The target is UPF0201 protein PH1010 from Pyrococcus horikoshii.

Target sequence: MMTMFEEVEVEAYVYPTEDIRKVKKAMLNLIPGLQFEAFDKGEYVILVGRTKDKRALQRLYELFRGQQILDTARMMLEEGYFGEEIIIKVHKQVAYVGKVNFNEDSPLGPITITIRTKEPQKLMKWLAPRTKDGVPIE

Starting binder sequence: MEEIRRFFEEELIPFYEGNEELVRIIRQALEVLLEDPEGYSEEEKKERKERLAELGKKINDIIWDGELYALPGDPRYNRLIELIFKVLRQ

Backbone model:
């Protein structure tokens, strides 16, 4: 079976007012199975998780439909598409409660999800198809 | 600094009223924010930052665990965090 993506990378900054364990949970709520590295920069820690699991995007697939945000998600994927990568940014605290919101107006910074793919159009159609009256049409 | 006190007393604290522990910690953070560090030694400035970071962590833990976080884009929580970060970055 052909794989729509090669790898998913998830990154977040962890500030002194935050608990790194809770930031990890927020990241895992969206992309399960991440293997983490942490890079201490003094004023914050850069937390990076990676996975090549073929099921890594399934949770986002479910959330985009369950929250009825397919059109918004598609727009964000399209805007974040460059070369062989699709980059989207999501609200960190909303991710902690297991939901997706694309608001970036937070001084705590976003969770950044980078999807490396050789078939971005197929991926976007699968993950966030365009809709008509709330119903996927592709 | 009068703008900061007004923000806390008129907007931030009333928003979280009903959670006595959170309000107490927010008031402690206000007192740290209102300190004038001009005459502080480098060690005193560092200690102030550490005190504020610890209070900010307690606030963050209560809000995240209690699901008391502001809706995305709420200016009260965002402004509180920005005020804390201005001190931590000094």

Every structure and outcome here is computed rather than measured, and each effect reflects how a predictive model rates the interface.

## Trial 1: Asp61Asn

What happens when Asp61, in the binder's third helix, becomes asparagine?

Prediction: The modelled interface improves, and this design becomes the incumbent, the one on which further replacements are made. Aspartate forms a salt bridge with target Lys22 but lies near the like charge of target Asp19. Neutral asparagine still touches Lys22, so relief of repulsion may outweigh the lost salt bridge, at least in the starting design.

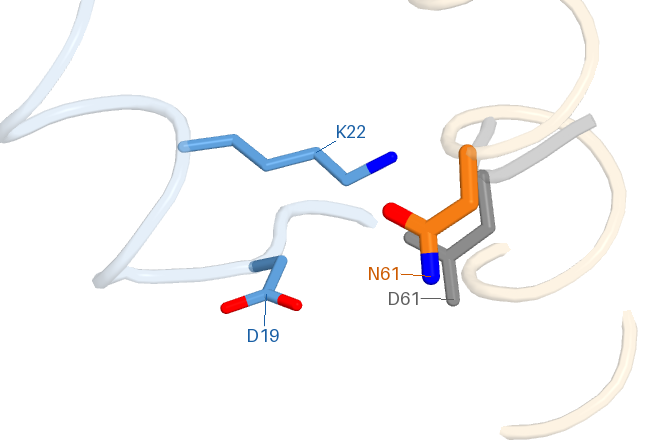
Asp61Asn beside target Asp19 and Lys22, with the old side chain in gray, the new one in orange and target residues in blue. Dashes in these pictures mark polar contacts in a single prediction; some don't hold up in repeat predictions, and the text doesn't count them.

## Trial 2: Phe85Leu

How does leucine compare with Phe85 in the binder's fourth helix?

Prediction: Phe85Leu is a better predicted binder and is carried forward. The phenyl ring lies against target Tyr15, Thr17 and Leu108, whereas leucine keeps only Tyr15. Reduced contact does not itself explain a gain, but binder Asn61 now hydrogen bonds to target Lys22, suggesting that the binder settles a little differently.

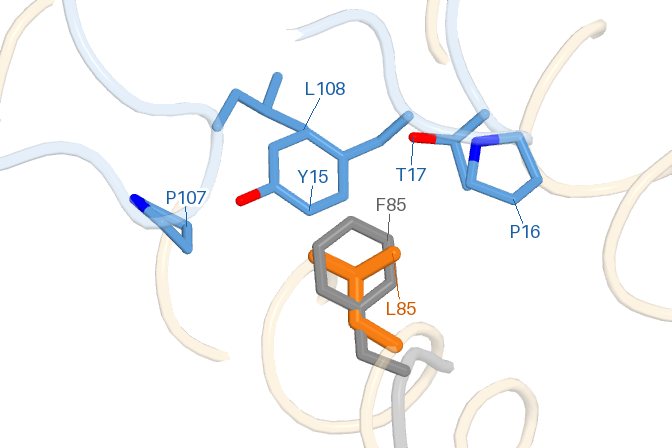
Phe85Leu with target Tyr15, Pro16, Thr17, Pro107 and Leu108.

## Trial 3: Ala53Ile

What comes of enlarging Ala53, in the binder's third helix, to isoleucine?

Prediction: The modelled interface is essentially unchanged in quality, and alanine stays. Alanine only grazes target Pro16 and Thr17, while isoleucine rests against the Pro16 ring. Binder Asn60 loses its hydrogen bond to the backbone of target Thr17, which may cancel the added nonpolar contact.

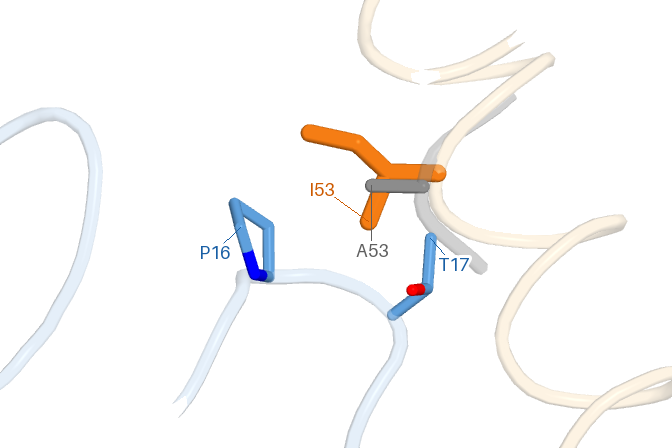
Ala53Ile beside target Pro16 and Thr17.

## Trial 4: Leu85Gln

How does a polar glutamine fare in place of binder Leu85?

Prediction: Leu85Gln brings a slight predicted gain and joins the incumbent. Glutamine keeps leucine's contact with target Tyr15, and its amide adds a hydrogen bond to the backbone of target Pro107. A polar tip plausibly suits this accessible stretch of backbone. Elsewhere, binder Asn60 gains a hydrogen bond to target Thr17, and binder Trp64 meets target Glu18.

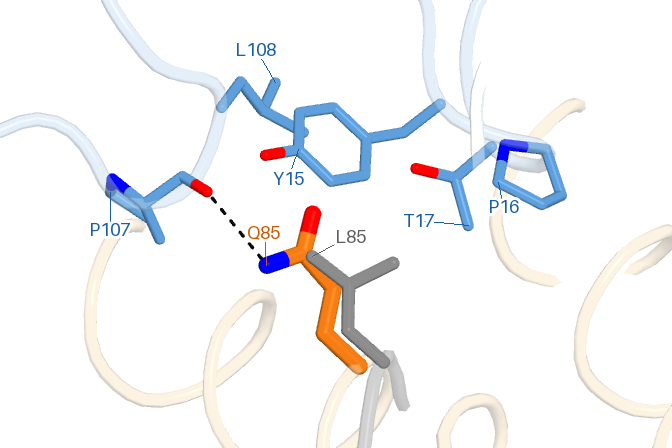
Leu85Gln with target Tyr15, Pro16, Thr17, Pro107 and Leu108.

## Trial 5: Tyr69His

What is the effect of exchanging Tyr69, in a binder loop, for histidine?

Prediction: There is no appreciable predicted change, so the incumbent stands. Tyrosine only brushes target Gln93, and the smaller histidine ring leans on target Val97. Neither contact seems to contribute much.

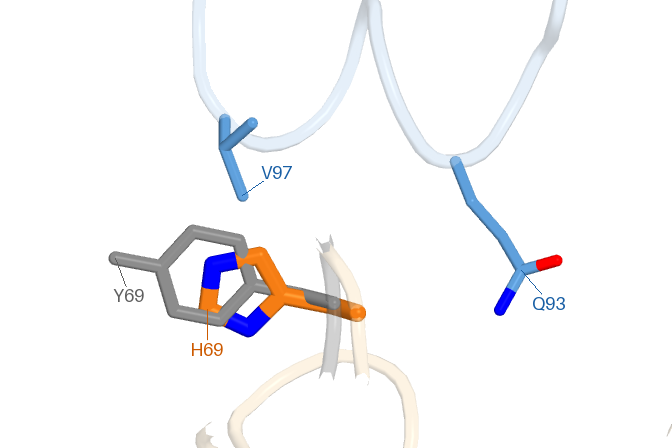
Tyr69His near target Gln93 and Val97.

## Trial 6: Asn61Asp

What if binder Asn61 returns to aspartate, now that position 85 holds glutamine?

Prediction: Asn61Asp is a comparable predicted binder, and asparagine is retained. The hydrogen bond to target Lys22 gives way to a salt bridge, the backbone hydrogen bond persists, and the like charge near target Asp19 returns. The earlier advantage of asparagine thus appears to depend on the rest of the design, and repulsion alone cannot explain both trials.

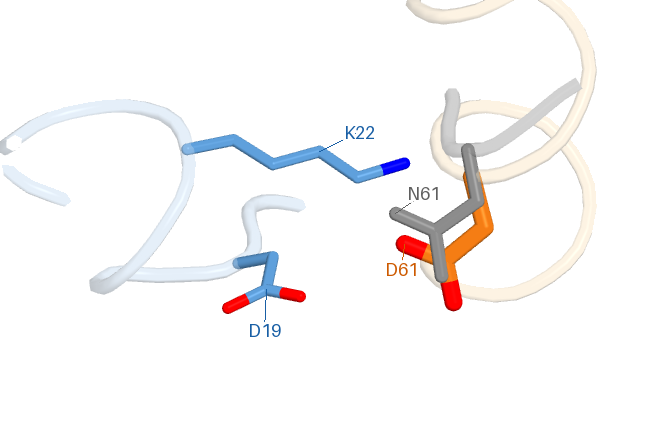
Asn61Asp beside target Asp19 and Lys22.

## Trial 7: Pro72Tyr

How does the complex respond when Pro72, in the binder loop, becomes tyrosine?

Prediction: The modelled interface holds level, and proline stays. Proline nestles against target His91, Val94 and Asn101, and tyrosine keeps the latter two. Nearby, binder Glu67, Ala70 and Leu71 pick up contacts with target Val97, Gln93 and Val94, respectively, so the loop may adjust enough to compensate.

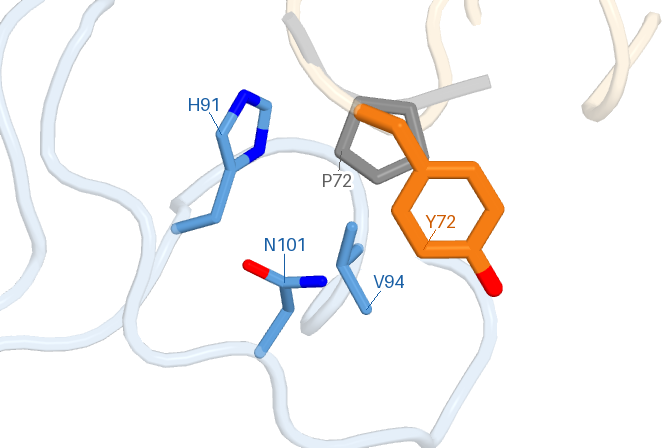
Pro72Tyr with target His91, Val94 and Asn101.

## Trial 8: Leu88Tyr

What does tyrosine do in place of Leu88, near the end of the binder's fourth helix?

Prediction: Leu88Tyr is predicted to destabilize the complex and is dropped. Tyrosine keeps leucine's contact with target Pro16 and also reaches target Glu43. However, binder Asn60 loses a hydrogen bond to target Thr17, and binder Trp64 and Pro72 part from target Glu18 and His91. Accommodating the larger ring may shift the binder at a cost that its new contacts do not repay.

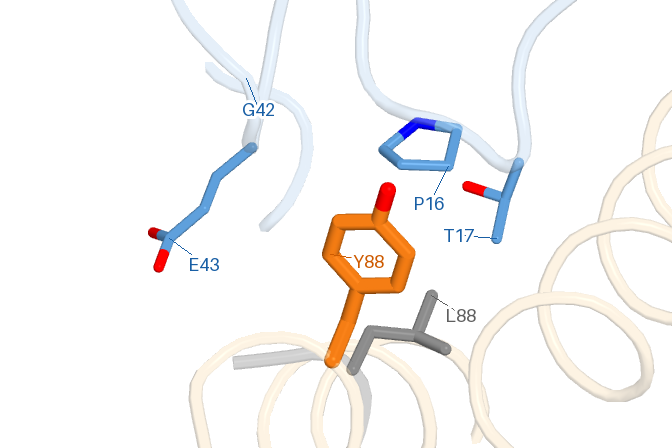
Leu88Tyr with target Pro16, Thr17, Gly42 and Glu43.

## Trial 9: Asp65Phe

What follows when Asp65, in the binder's third helix, becomes phenylalanine?

Prediction: The modelled interface deteriorates, and aspartate is kept. Its carboxylate makes a salt bridge with target Lys22 and a hydrogen bond with target Tyr96. Phenylalanine lies against Tyr96 but can form neither bond, and binder Asn61 also loses its hydrogen bonds to Lys22. This patch appears to prefer a polar, negatively charged partner.

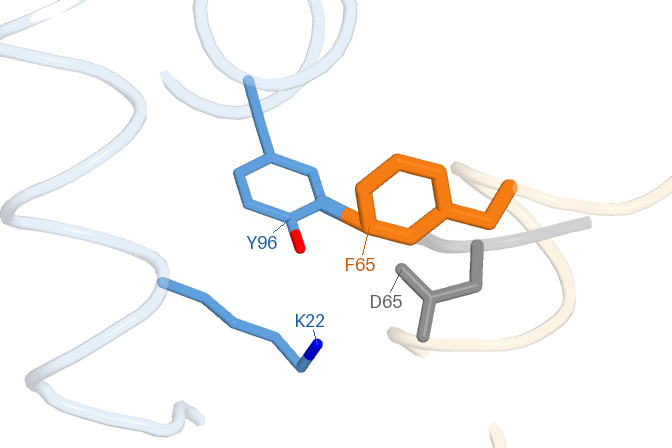
Asp65Phe beside target Lys22 and Tyr96.

## Trial 10: Asn61Ser

How does the shorter serine compare with binder Asn61?

Prediction: Asn61Ser gives neither a predicted gain nor a loss, and is not adopted. Serine reproduces asparagine's hydrogen bonding to target Lys22, including the backbone bond. A small hydroxyl seems able to do the amide's job here.

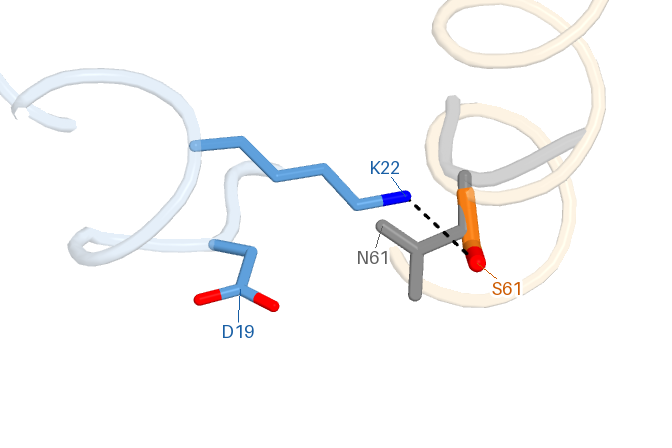
Asn61Ser beside target Asp19 and Lys22.

## Trial 11: Leu88Ile

What happens when binder Leu88 is exchanged for its isomer, isoleucine?

Prediction: Predicted binding stays about the same, and leucine remains. Leucine sits against target Pro16, while isoleucine, which branches nearer the backbone, only skims Pro16 and Thr17. Close contact here is apparently dispensable, which fits the idea that tyrosine's difficulty is its bulk.

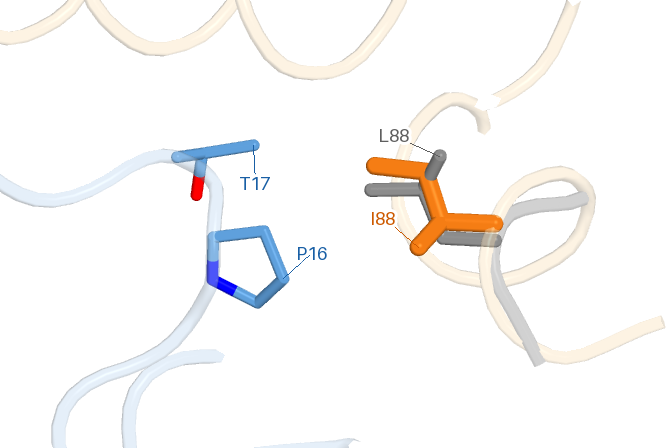
Leu88Ile near target Pro16 and Thr17.

## Trial 12: Ala53His

What does a histidine ring do in place of binder Ala53?

Prediction: Ala53His is a poorer predicted binder and is set aside. Histidine touches target Pro16 and hydrogen bonds to its backbone, where alanine hardly reaches. Meanwhile, binder Asn60 loses a hydrogen bond to target Thr17, and binder Asn61 its backbone bond to target Lys22. Since isoleucine is tolerated, the ring's shape or polarity may be what unsettles the helix's other contacts.

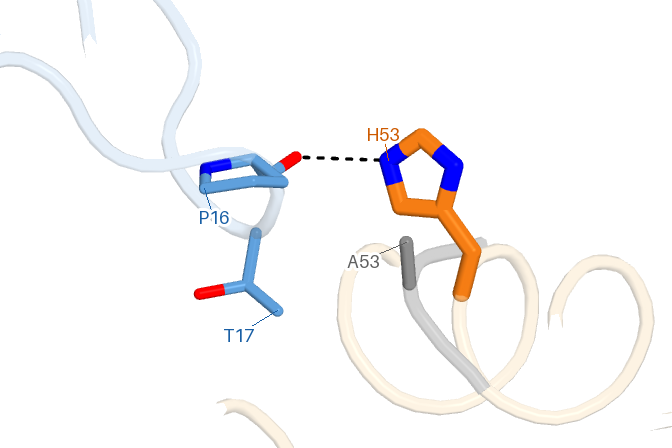
Ala53His beside target Pro16 and Thr17.

## Trial 13: Gln85Tyr

How does tyrosine fare in place of binder Gln85?

Prediction: The replacement is predicted to be roughly neutral, so glutamine stays. Tyrosine gives up the bond to the backbone of target Pro107, spreads over target Tyr15, Pro16, Thr17 and Leu108, and hydrogen bonds to the side chain and backbone of Thr17. Binder Asn60 and Asn61 lose hydrogen bonds to target Thr17 and Lys22, so the richer local contact may simply balance losses along the third helix.

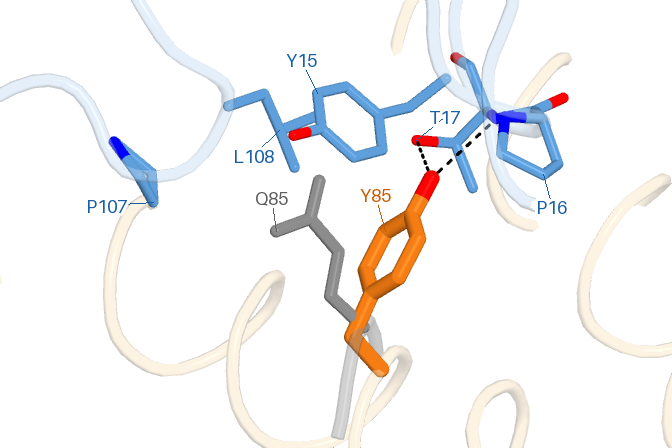
Gln85Tyr with target Tyr15, Pro16, Thr17, Pro107 and Leu108.

## Trial 14: Pro72Asp

What is the effect of a negatively charged aspartate in place of binder Pro72?

Prediction: The modelled interface is about as good as before, and the incumbent is unchanged. Proline's contacts with target His91, Val94 and Asn101 give way to a backbone hydrogen bond with target Asn103. Binder Tyr69 gains a bond to the backbone of target Gln93, while binder Asn61 loses its bonds to target Lys22. These exchanges seem to even out.

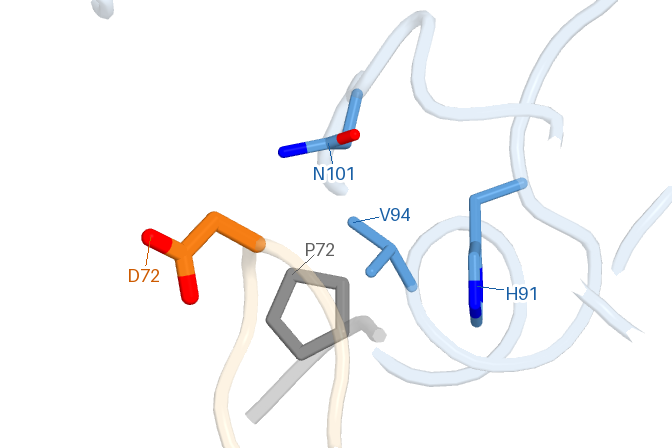
Pro72Asp with target His91, Val94 and Asn101.

## Trial 15: Pro72Glu

What about the longer glutamate in place of binder Pro72?

Prediction: Pro72Glu is a similar predicted binder and is not carried forward. Glutamate gives up proline's snug fit and scarcely reaches target Asn101 and Asn103. Binder Leu71 now meets target Val94 and Val97, again suggesting that neighbors in the loop can make up the difference.

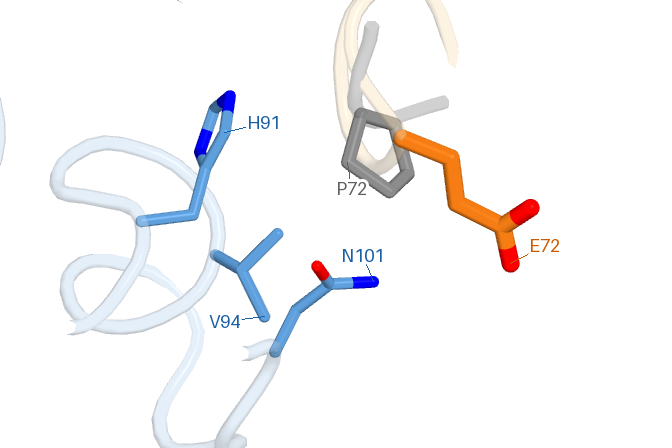
Pro72Glu with target His91, Val94 and Asn101.

## Trial 16: Gln85Val

What results from replacing binder Gln85 with valine?

Prediction: Gln85Val is a predicted loss, and glutamine is retained. Valine makes only glancing contact with target Leu108, forfeiting both the contact with target Tyr15 and the bond to the backbone of target Pro107. Every other residue tried here touches Tyr15, so insufficient reach is a likely cause. Valine's weak preference for helices may also contribute.

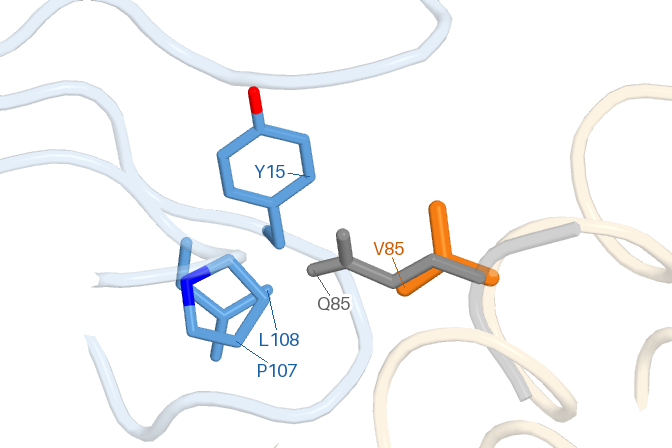
Gln85Val with target Tyr15, Pro107 and Leu108.

## Trial 17: Gly56Lys

What happens when Gly56, in the binder's third helix, becomes lysine?

Prediction: Gly56Lys is a far poorer predicted binder and is discarded. Glycine lies just within reach of target Thr17. With lysine, the binder cannot be placed reliably on the target, so its contacts offer no explanation. One possibility is that a long, charged side chain has no room where the helix approaches the target loop.

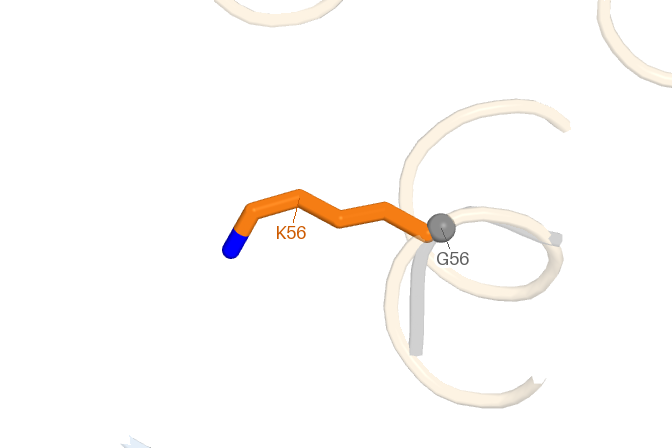
Gly56Lys with the old binder superimposed on the new pose and no target residue near enough to be drawn.

## Trial 18: Ile81Val

How does trimming Ile81 to valine, in the binder's fourth helix, affect the complex?

Prediction: The modelled interface deteriorates slightly, and isoleucine stays. Both side chains touch target Pro107 and Leu108, but valine is a carbon smaller and may cover this nonpolar patch less fully. Binder Asn60 also loses a hydrogen bond to target Thr17, and binder Trp64 and Pro72 lose touch with target Glu18 and His91.

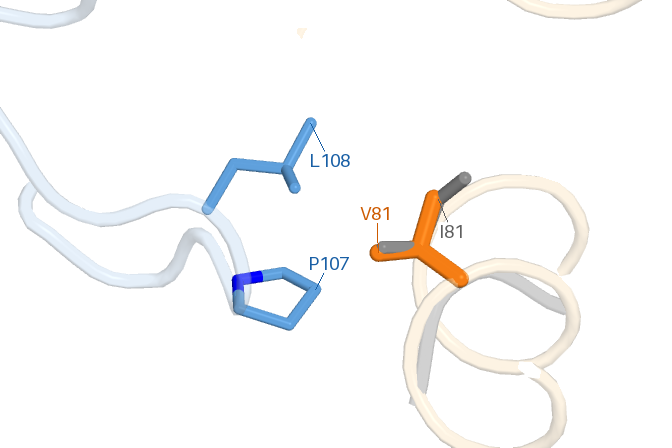
Ile81Val beside target Pro107 and Leu108.

## The resulting design

Which design is best overall?

It is the incumbent from trial 4, which carries Asp61Asn and Phe85Gln, the latter reached by way of leucine. It is a far better predicted binder than the starting design, and its interface is modelled with confidence.

Final binder sequence: MEEIRRFFEEELIPFYEGNEELVRIIRQALEVLLEDPEGYSEEEKKERKERLAELGKKINNIIWDGELYALPGDPRYNRLIELIQKVLRQ

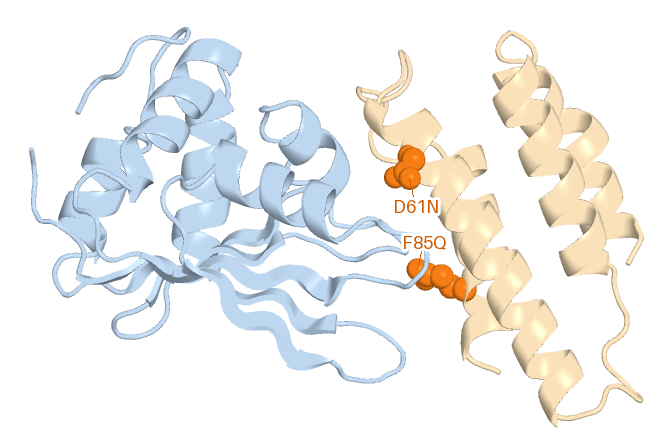
The whole final complex, with the target in pale blue, the binder in pale orange and the side chains that differ from the start as orange spheres.

## The target's preferences

What does this target want from a binder?

Along the binder's third helix, the predictions favor polar side chains around a large aromatic one. Trp64 lies against target Glu18, Lys22, Lys92, Gln93 and Tyr96, and binder Asn60 hydrogen bonds to target Thr17, though no trial tests either directly. Binder Asp65 supplies a carboxylate for target Lys22 and Tyr96. Binder position 61 suits a small polar partner for that lysine, with asparagine, serine and aspartate comparable in the final design.

On the binder's fourth helix, the predictions favor isoleucine at 81 against target Pro107 and Leu108, with the untested binder Asn78 and Glu82 also meeting Pro107. Binder position 85 does best with a side chain that reaches target Tyr15 and offers a hydrogen bond, as glutamine and tyrosine do. Leucine or isoleucine serves at binder position 88, and loop positions 69 and 72 tolerate every replacement tried.

In the binder, the predictions argue most strongly against lysine in place of Gly56. They also disfavor histidine at 53, phenylalanine at 65, valine at 85, tyrosine at 88 and, mildly, valine at 81. Extra local contact brings no predicted gain in these trials when it comes with the loss of the third helix's hydrogen bonds to target Thr17 or Lys22.